The target was a DUF3008 domain-containing protein from the FCB group.

Target sequence: MPEKTPEKPMTLAERKAKEREERTKLIRKAGKGDKKALKVLSGPPYHMKVFTPEEREEYMKQQAEQS

Starting nanobody binder, numbered sequentially along the chain: QVQLVESGGGLVQAGDSLRLSCAASGRTSSIFAMAWFRQAPGKEREFVAAIILEYLILYYADSVRGRFTISKDNAKNTVNLRMNSLKSEDTAIYYCAALLPKLPFGFPEAEEYDYWGQGTQVTVSS

A model of the two together, with the target as the first chain:
């Protein structure tokens, strides 16, 4: 059987677009409260500060009380 | 249509703190994220910090992480940037930007933001 040829390398623009799509999927899952997505976003390479749904509700409640 | 107005800039000494505010008006319920960018003379505009408003997901550039804090005040349609331990390298015009919902997100990329304020000058002297 002939050996399969390797996939061509992605361009820089294609790689950036893929990274953006993966980040977007993680952010959407984290917005819905997915704990794995929250953990992934809080660590490398993203280093985001994230809140659980319960923490978000408390933040919004404190904001409303301060108004 | 969304309008953004920054305030709080000024002249401070290295080591000082400063608080910037960005007031949003117009169709503010459609805003997905708000961010701060900065531009020093002769340099390209640089990402500083962002907040995804509904999810409370906060993101910082490495150069400001631990020193700057982004937050929102829903009652006033305002996003704030508290800047501690200021350095001369933080001298720049600081711009507020707003991102409408779209996929995929260009979260730290300036060209992805839909609305921009006029900027507020921050000058840090030694």
């Amino acid at each position: 059987m002939p050996e399969k040829t390797p996939e061509k390398p992605m361009t820089l623009a294609e790689r950036k677009a893929k990274e953006r799509e993966e980040r977007t999927k993680l952010i959407r899952k984290a917005g819905k409260g997915d704990k794995k997505a929250l953990k992934v976003l809080s660590g490398p390479p993203y280093h985001m500060k994230v809140f659980t749904p319960e923490e978000r509700e408390e933040y919004m409640k404190q904001q409303a009380e301060q108004s | 249509q969304v309008q953004l107005v920054e305030s709080g800039g000024g002249l401070v000494q290295a080591g000082d703190s400063l608080r910037l505010s960005c007031a949003a008006s117009g169709r503010t319920s459609s805003i997905f994220a708000m961010a701060w960018f900065r531009q020093a003379p002769g340099k390209e505009r640089e990402f500083v910090a962002a907040i995804i408003l509904e999810y409370l997901i906060l993101y910082y550039a490495d150069s400001v992480r631990g020193r700057f804090t982004i937050s929102k005040d829903n009652a006033k349609n305002t996003v704030n940037l508290r800047m501690n331990s200021l350095k001369s390298e933080d001298t720049a015009i600081y711009y507020c930007a707003a991102l409408l919902p779209k996929l995929p997100f260009g979260f730290p990329e300036a060209e992805e933001y839909d609305y921009w304020g006029q900027g507020t000058q921050v000058t840090v002297s030694s």

All structures, and all judgements of whether binding rose, fell or held, were computed rather than measured.

The first design carried p.Leu56Arg/p.Phe107Leu. The binder's Leu56, in CDR2, had rested against target Phe51, Arg56 and Tyr59, and its Phe107, in CDR3, against target Met48. As far as predicted binding went, the pair was strongly detrimental. No reliable pose emerged. A positive charge beside target Arg56 may have been unfavorable, but the two replacements could not be separated.

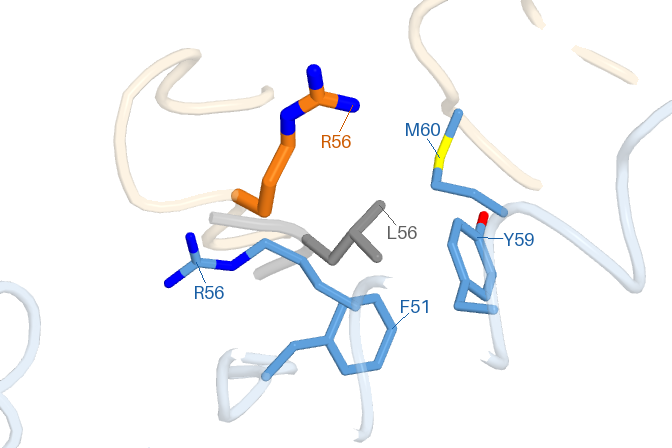
Close-up of p.Leu56Arg, with the old side chain gray, the new one orange, and target Phe51, Arg56, Tyr59 and Met60 blue. Here and below, any dashes link polar atoms that lie close in one sampled model; the description keeps to bonds found in a majority of the models.

Next came p.Leu58Ile/p.Pro104Thr/p.Asp114Asn. In CDR2, Leu58 had shared a backbone hydrogen bond with target Lys49 and lain against Lys49 and Phe51. In CDR3, Pro104 had touched target Arg20 and Glu21, while Asp114 had no lasting partner. Compared with the starting binder, this design showed a predicted gain in affinity and became the running best. Ile58 kept the Lys49 contacts, and Asn114 stayed unengaged. Thr104 added backbone and side-chain hydrogen bonding to target Arg20, and binder Lys102 and Leu103 gained backbone hydrogen bonds to target Arg28. Better polar anchoring of CDR3 was a plausible reason, though no replacement was isolated.

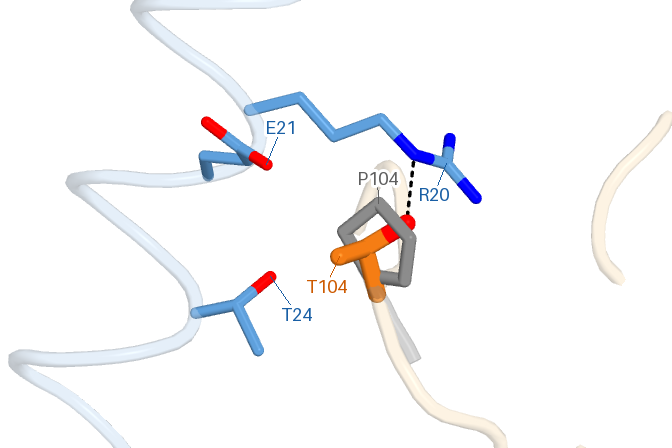
Close-up of p.Pro104Thr with target Arg20, Glu21 and Thr24.

In p.Leu53Ile/p.Ile58Val/p.Phe107Gln, the outgoing residues were Leu53 of CDR2, which grazed target Met60, Ile58, paired with target Lys49, and Phe107, against target Met48. When it came to this trio, modelled binding got much worse. The complex could not be placed with confidence. Polar glutamine may have suited Met48 poorly, though the other replacements could also have mattered.

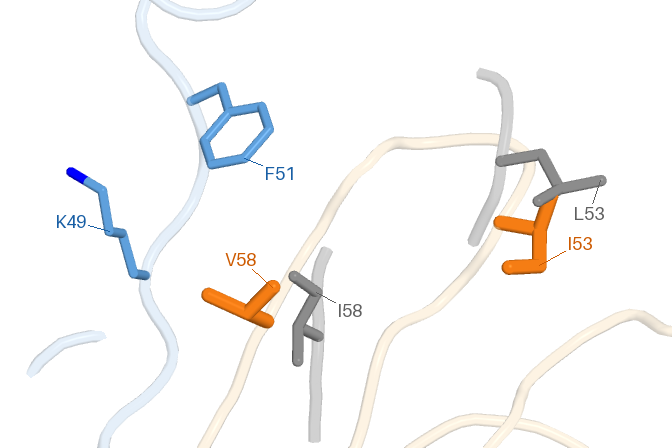
Close-up of p.Ile58Val and p.Leu53Ile with target Lys49 and Phe51.

The replacement p.Leu103Phe altered a CDR3 residue held to target Arg28 by a backbone hydrogen bond. No appreciable effect on affinity was expected, and the running best stood. Phe103 kept the bond, which presumably did not depend on the side chain.

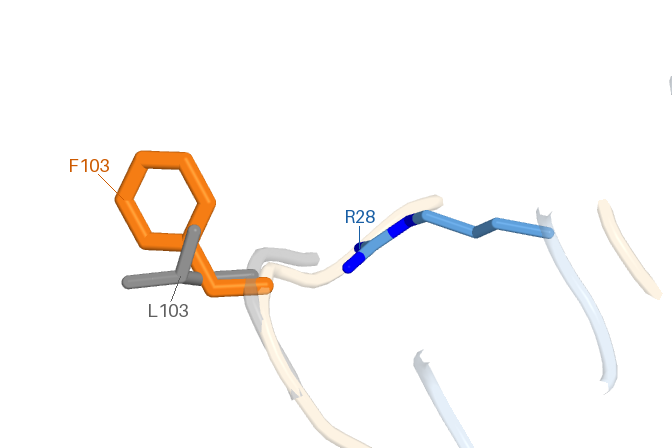
Close-up of p.Leu103Phe with target Arg28.

Another design combined p.Leu56Glu/p.Ile57Met/p.Gly106Trp. Leu56 had contacted target Phe51, Arg56, Tyr59 and Met60, its neighbor Ile57 had met target Met48 and Val50, and Gly106 in CDR3 had skimmed target Arg20 and Arg23. For predicted binding, the combination was detrimental. Glu56 formed a salt bridge with target Arg56 but gave up Tyr59 and Met60. Met57 spread to target Ile27 and Ala30, and Trp106 reached target Arg23, Ile27 and Tyr46. Meanwhile, binder Ile52 and Tyr55 left target Ile27, and framework Lys72 lost its backbone hydrogen bond to target Tyr59. The new contacts apparently did not repay the disturbance.

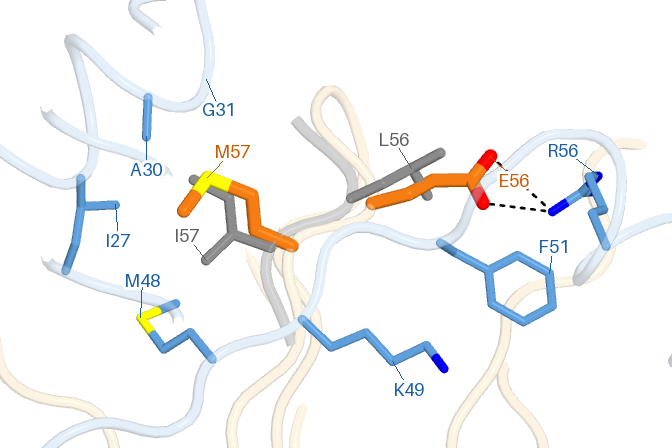
Close-up of p.Ile57Met and p.Leu56Glu, with the old binder laid onto the new pose, and target Ile27, Ala30, Gly31, Met48, Lys49, Phe51 and Arg56.

The design p.Leu56Ile/p.Lys102Tyr/p.Glu112Asp changed the same leucine and two CDR3 residues. Lys102 had bonded through backbone to target Arg28 while sitting near the like charge of target Arg20, with which Glu112 formed a salt bridge. Relative to the running best, computed affinity was essentially unchanged, and the design was not kept. Ile56 reproduced the leucine's contacts and Asp112 kept the bridge. Tyr102 had no steady partner, and Thr104 lost its packing against Arg20. Relief of charge repulsion may have offset these losses.

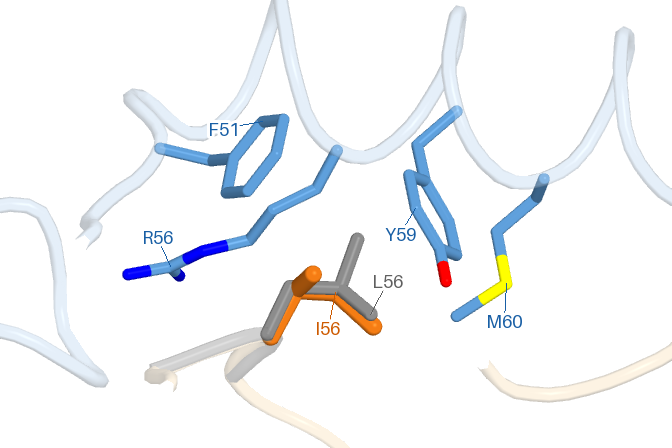
Close-up of p.Leu56Ile with target Phe51, Arg56, Tyr59 and Met60.

With p.Ile58Leu/p.Thr104Pro/p.Gly106Pro, the residues replaced were Ile58 beside target Lys49, Thr104, hydrogen-bonded to target Arg20, and Gly106 near target Arg20 and Arg23. Here, predicted binding got far worse. Leu58 held on to Lys49 and Pro106 made only glancing contact. Pro104 touched Arg20 without hydrogen bonding, and the bonds from binder Lys102 and Leu103 to target Arg28 disappeared. Proline lacks both a hydroxyl and an amide hydrogen and restricts the backbone, so CDR3 had probably lost anchorage.

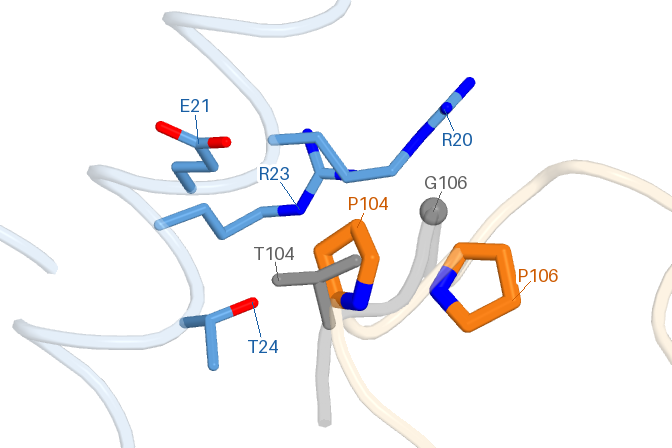
Close-up of p.Thr104Pro and p.Gly106Pro with target Arg20, Glu21, Arg23 and Thr24.

Two CDR2 tyrosines changed in p.Tyr55Asp/p.Tyr59Met. Binder Tyr55 had covered target Ile27 and Gly31 and made a backbone hydrogen bond to target Arg56, while binder Tyr59 had leaned on target Met48. The expected effect on affinity was severely detrimental. Asp55 only brushed Arg56, although Met59 kept Met48 and reached Ile27. Binder Ile52, Ile57 and Lys72 also lost packing. A short, charged side chain was likely a poor substitute for a ring on this nonpolar stretch of helix.

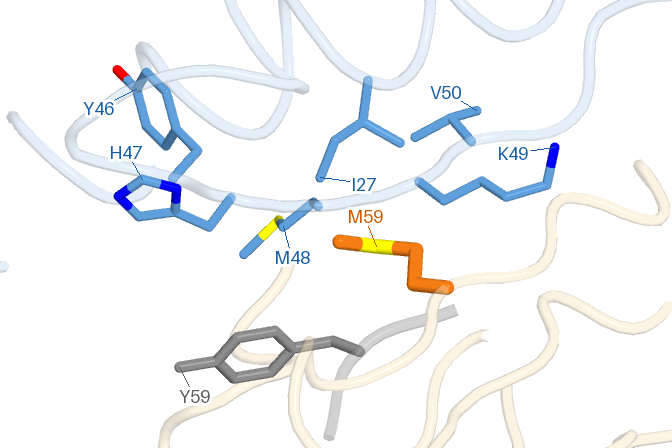
Close-up of p.Tyr59Met with target Ile27, Tyr46, His47, Met48, Lys49 and Val50.

The pair p.Ile58Leu/p.Thr104Ala again replaced the partner of target Lys49 and the threonine that bonded to target Arg20 and touched Glu21. As far as modelled binding went, it was strongly detrimental. Leu58 preserved the Lys49 contacts, whereas Ala104 merely grazed target Arg20, Glu21 and Thr24. This pointed to the lost threonine, although a cost from Leu58 could not be excluded.

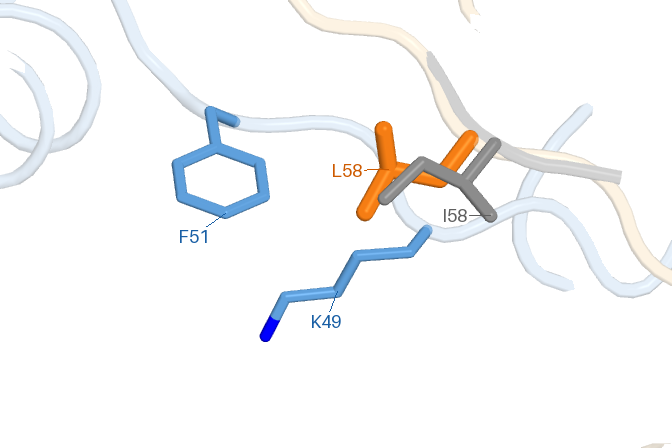
Close-up of p.Ile58Leu with target Lys49 and Phe51.

A single replacement, p.Ile57Tyr, changed the CDR2 residue lying against target Met48 and Val50. Compared with the running best, this binder showed a large predicted loss of affinity. Tyr57 reached target Ile27, Ala30, Leu38, Val50 and Phe51 and hydrogen-bonded to the backbone of Ala30, Gly31 and Phe51. However, binder Tyr55 lost its bond to target Arg56, and Lys72 let go of target Tyr59 and Met60. The bulky ring seemed to gain its contacts by displacing others.

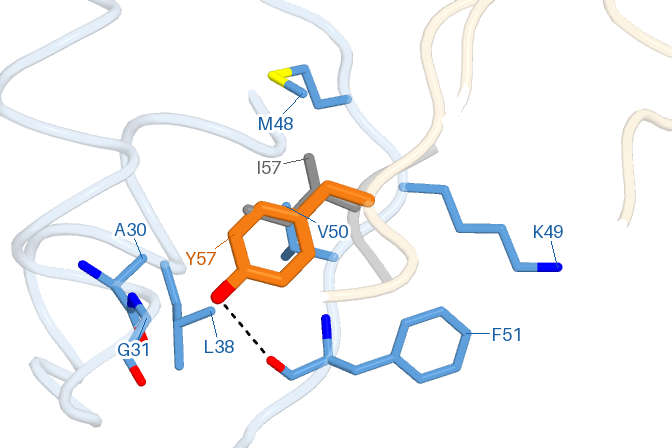
Close-up of p.Ile57Tyr with target Ala30, Gly31, Leu38, Met48, Lys49, Val50 and Phe51.

In p.Gly106Asp, an acid took the place of the glycine that had skimmed target Arg20 and Arg23. With this replacement, computed binding got better, and the design became the running best. Asp106 formed a salt bridge with Arg23, while binder Ile52 slipped off target Ile27. Matching the positive charge of this arginine-rich helix was the likely benefit.

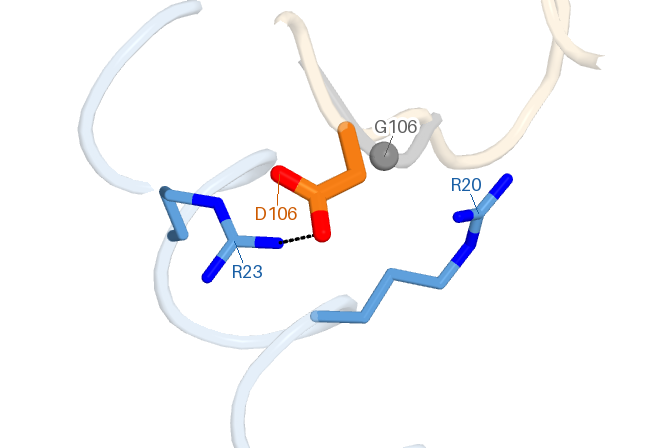
Close-up of p.Gly106Asp with target Arg20 and Arg23.

The design p.Ile58Leu/p.Thr104Gly/p.Asp106Gly replaced the partners of target Lys49, Arg20 and Arg23, respectively. The predicted effect on affinity was strongly detrimental. No trustworthy pose was found, so contacts offered no explanation. The glycines removed both the hydroxyl and the carboxylate, and may also have loosened CDR3.

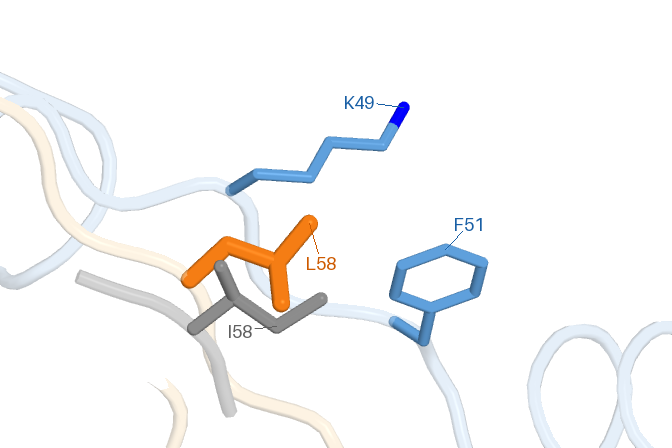
Close-up of p.Ile58Leu with target Lys49 and Phe51.

Next was p.Asp106Tyr/p.Phe107Ile/p.Glu112Asp. Asp106 and Glu112 had bridged to target Arg23 and Arg20, respectively, and Phe107 had rested on target Met48. For predicted binding, these replacements were detrimental. Asp112 kept its bridge, but Tyr106 only lay against Arg23, and Ile107 left Met48 for a faint contact with target Ile27. Either the lost charge pair or the lost aromatic packing could have been responsible.

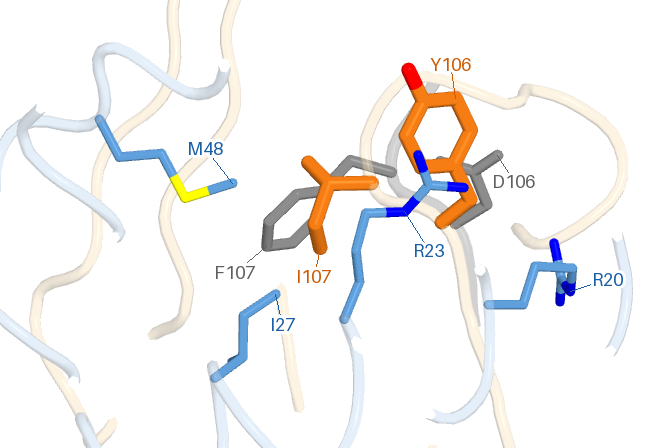
Close-up of p.Asp106Tyr and p.Phe107Ile with target Arg20, Arg23, Ile27 and Met48.

The replacement p.Leu103Glu revisited the leucine with a backbone bond to target Arg28. Against the running best, the binder showed no real change in computed affinity and was set aside. Glu103 kept that bond without forming a salt bridge. Evidently, placing an acid near an arginine did not ensure a gain.

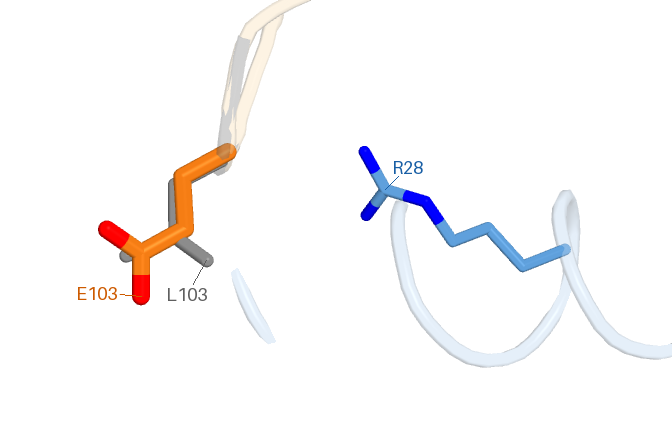
Close-up of p.Leu103Glu with target Arg28.

In p.Leu56Tyr/p.Lys102His, the leucine had contacted target Phe51, Arg56 and Tyr59, and the lysine had bonded to target Arg28 near Arg20. When it came to this pair, modelled binding got much worse. His102 kept the backbone bond, and Tyr56 added target Met60 to the leucine's partners. Yet framework Lys72 and Asn74 lost their backbone hydrogen bonds to target Tyr59 and Gln63, respectively. The larger ring may have pushed that helix away from the framework.

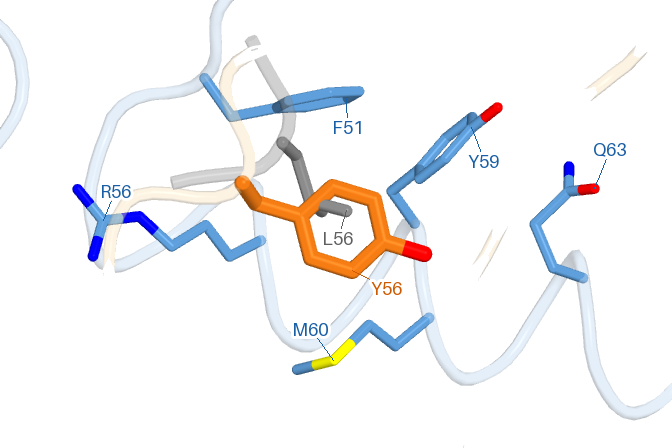
Close-up of p.Leu56Tyr with target Phe51, Arg56, Tyr59, Met60 and Gln63.

Another design carried p.Ile57Tyr/p.Lys102Glu/p.Glu112Asp. Ile57 had touched target Ile27, Met48 and Val50, Lys102 had bonded to target Arg28, and Glu112 had bridged to target Arg20. The expected effect on affinity was severely detrimental. Glu102 and Asp112 kept those links. Tyr57 again reached the backbone of target Ala30, Gly31 and Phe51, while Tyr55 lost its bond to target Arg56 and Lys72 left target Met60. The resemblance to p.Ile57Tyr alone implicated the tyrosine.

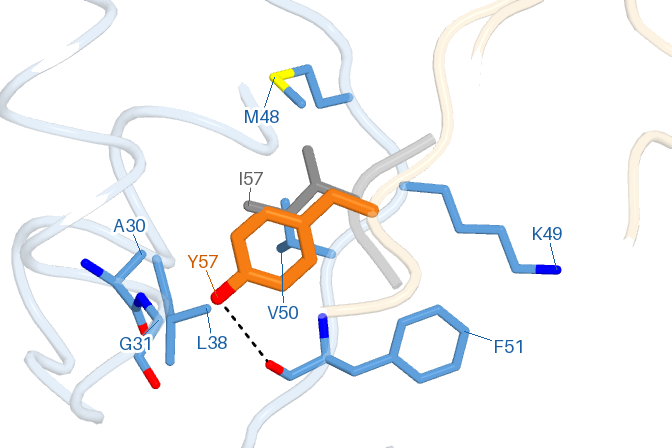
Close-up of p.Ile57Tyr with target Ala30, Gly31, Leu38, Met48, Lys49, Val50 and Phe51.

The pair p.Tyr55Trp/p.Glu112Asp replaced the ring over target Ile27 and Gly31, whose residue also bonded through backbone to target Arg56, and the acid paired with target Arg20. As far as predicted binding went, it was beneficial, and the design became the running best. Trp55 retained the tyrosine's contacts and extended to target Arg28, while Asp112 kept the salt bridge. The broader indole was the likelier contributor, though it was never tested alone.

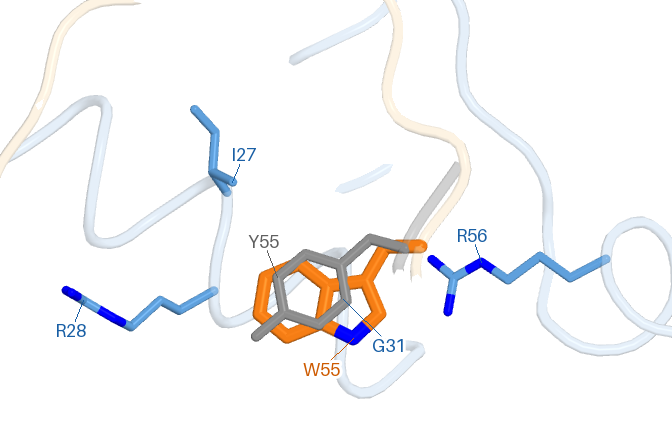
Close-up of p.Tyr55Trp with target Ile27, Arg28, Gly31 and Arg56.

In p.Ile52Val/p.Leu103Gly, the CDR2 isoleucine had only brushed target Ile27, and the leucine had supplied a backbone bond to target Arg28. Compared with the running best, predicted affinity was about the same, and neither replacement was kept. Val52 had no steady contact and binder Leu56 lost target Met60, but Gly103 preserved the bond. Both outgoing side chains appeared to have contributed little.

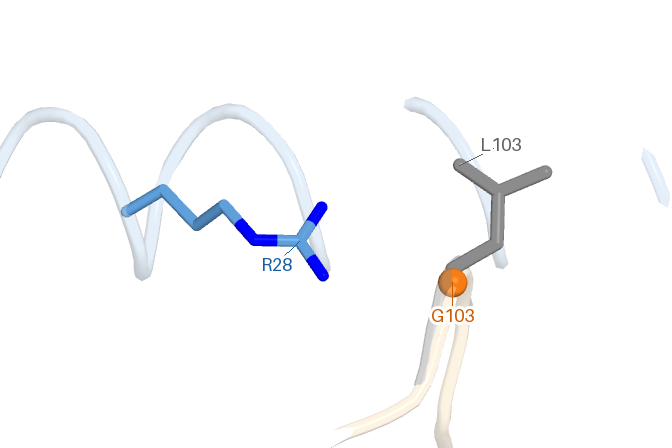
Close-up of p.Leu103Gly with target Arg28.

The best design overall carried p.Tyr55Trp/p.Leu58Ile/p.Pro104Thr/p.Gly106Asp/p.Glu112Asp/p.Asp114Asn. It had a confidently modelled interface and was predicted to bind far better than the starting binder.

Final sequence: QVQLVESGGGLVQAGDSLRLSCAASGRTSSIFAMAWFRQAPGKEREFVAAIILEWLIIYYADSVRGRFTISKDNAKNTVNLRMNSLKSEDTAIYYCAALLPKLTFDFPEAEDYNYWGQGTQVTVSS

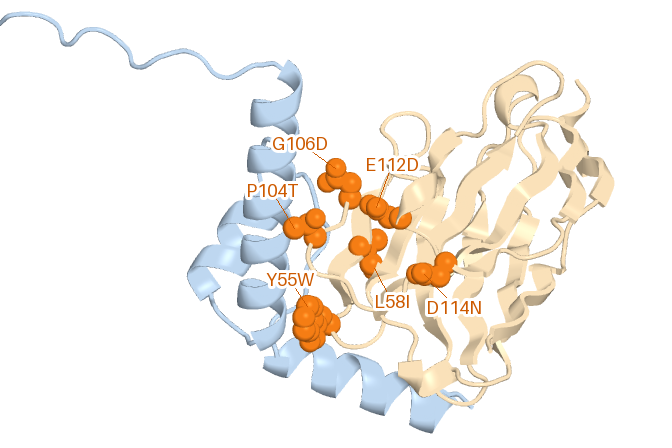
The whole final complex, with the target pale blue, the binder pale orange, and side chains that differ from the start as orange spheres.

In CDR3, the predictions favored polar partners for the target's arginine-rich helix: threonine at 104 to hydrogen-bond with Arg20, aspartate at 106 to pair with Arg23 and, in the final model, Arg20, and either acid at 112. Binder Phe105 lay against target Thr24 and Ile27, and Phe107 against Ile27 and Met48. Position 103 relied on backbone bonding and accepted very different side chains.

In CDR2, they favored a broad aromatic at 55 over target Ile27, Arg28 and Gly31, and medium-sized aliphatic residues at 56 and 57 against the nonpolar surface around target Met48, Val50 and Phe51. Isoleucine at 58 paired its backbone with target Lys49, although its advantage over leucine was never separated from that of Thr104.

The clearest thing to avoid was tyrosine at 57. Designs with charge or a ring at 56, aspartate at 55, or replacements of Thr104 or Phe107 also fared worse, always alongside other changes. Added contacts were not favored when they cost existing ones, particularly those of binder position 55 and framework Lys72 and Asn74 with the target helix running from Arg56 to Gln63.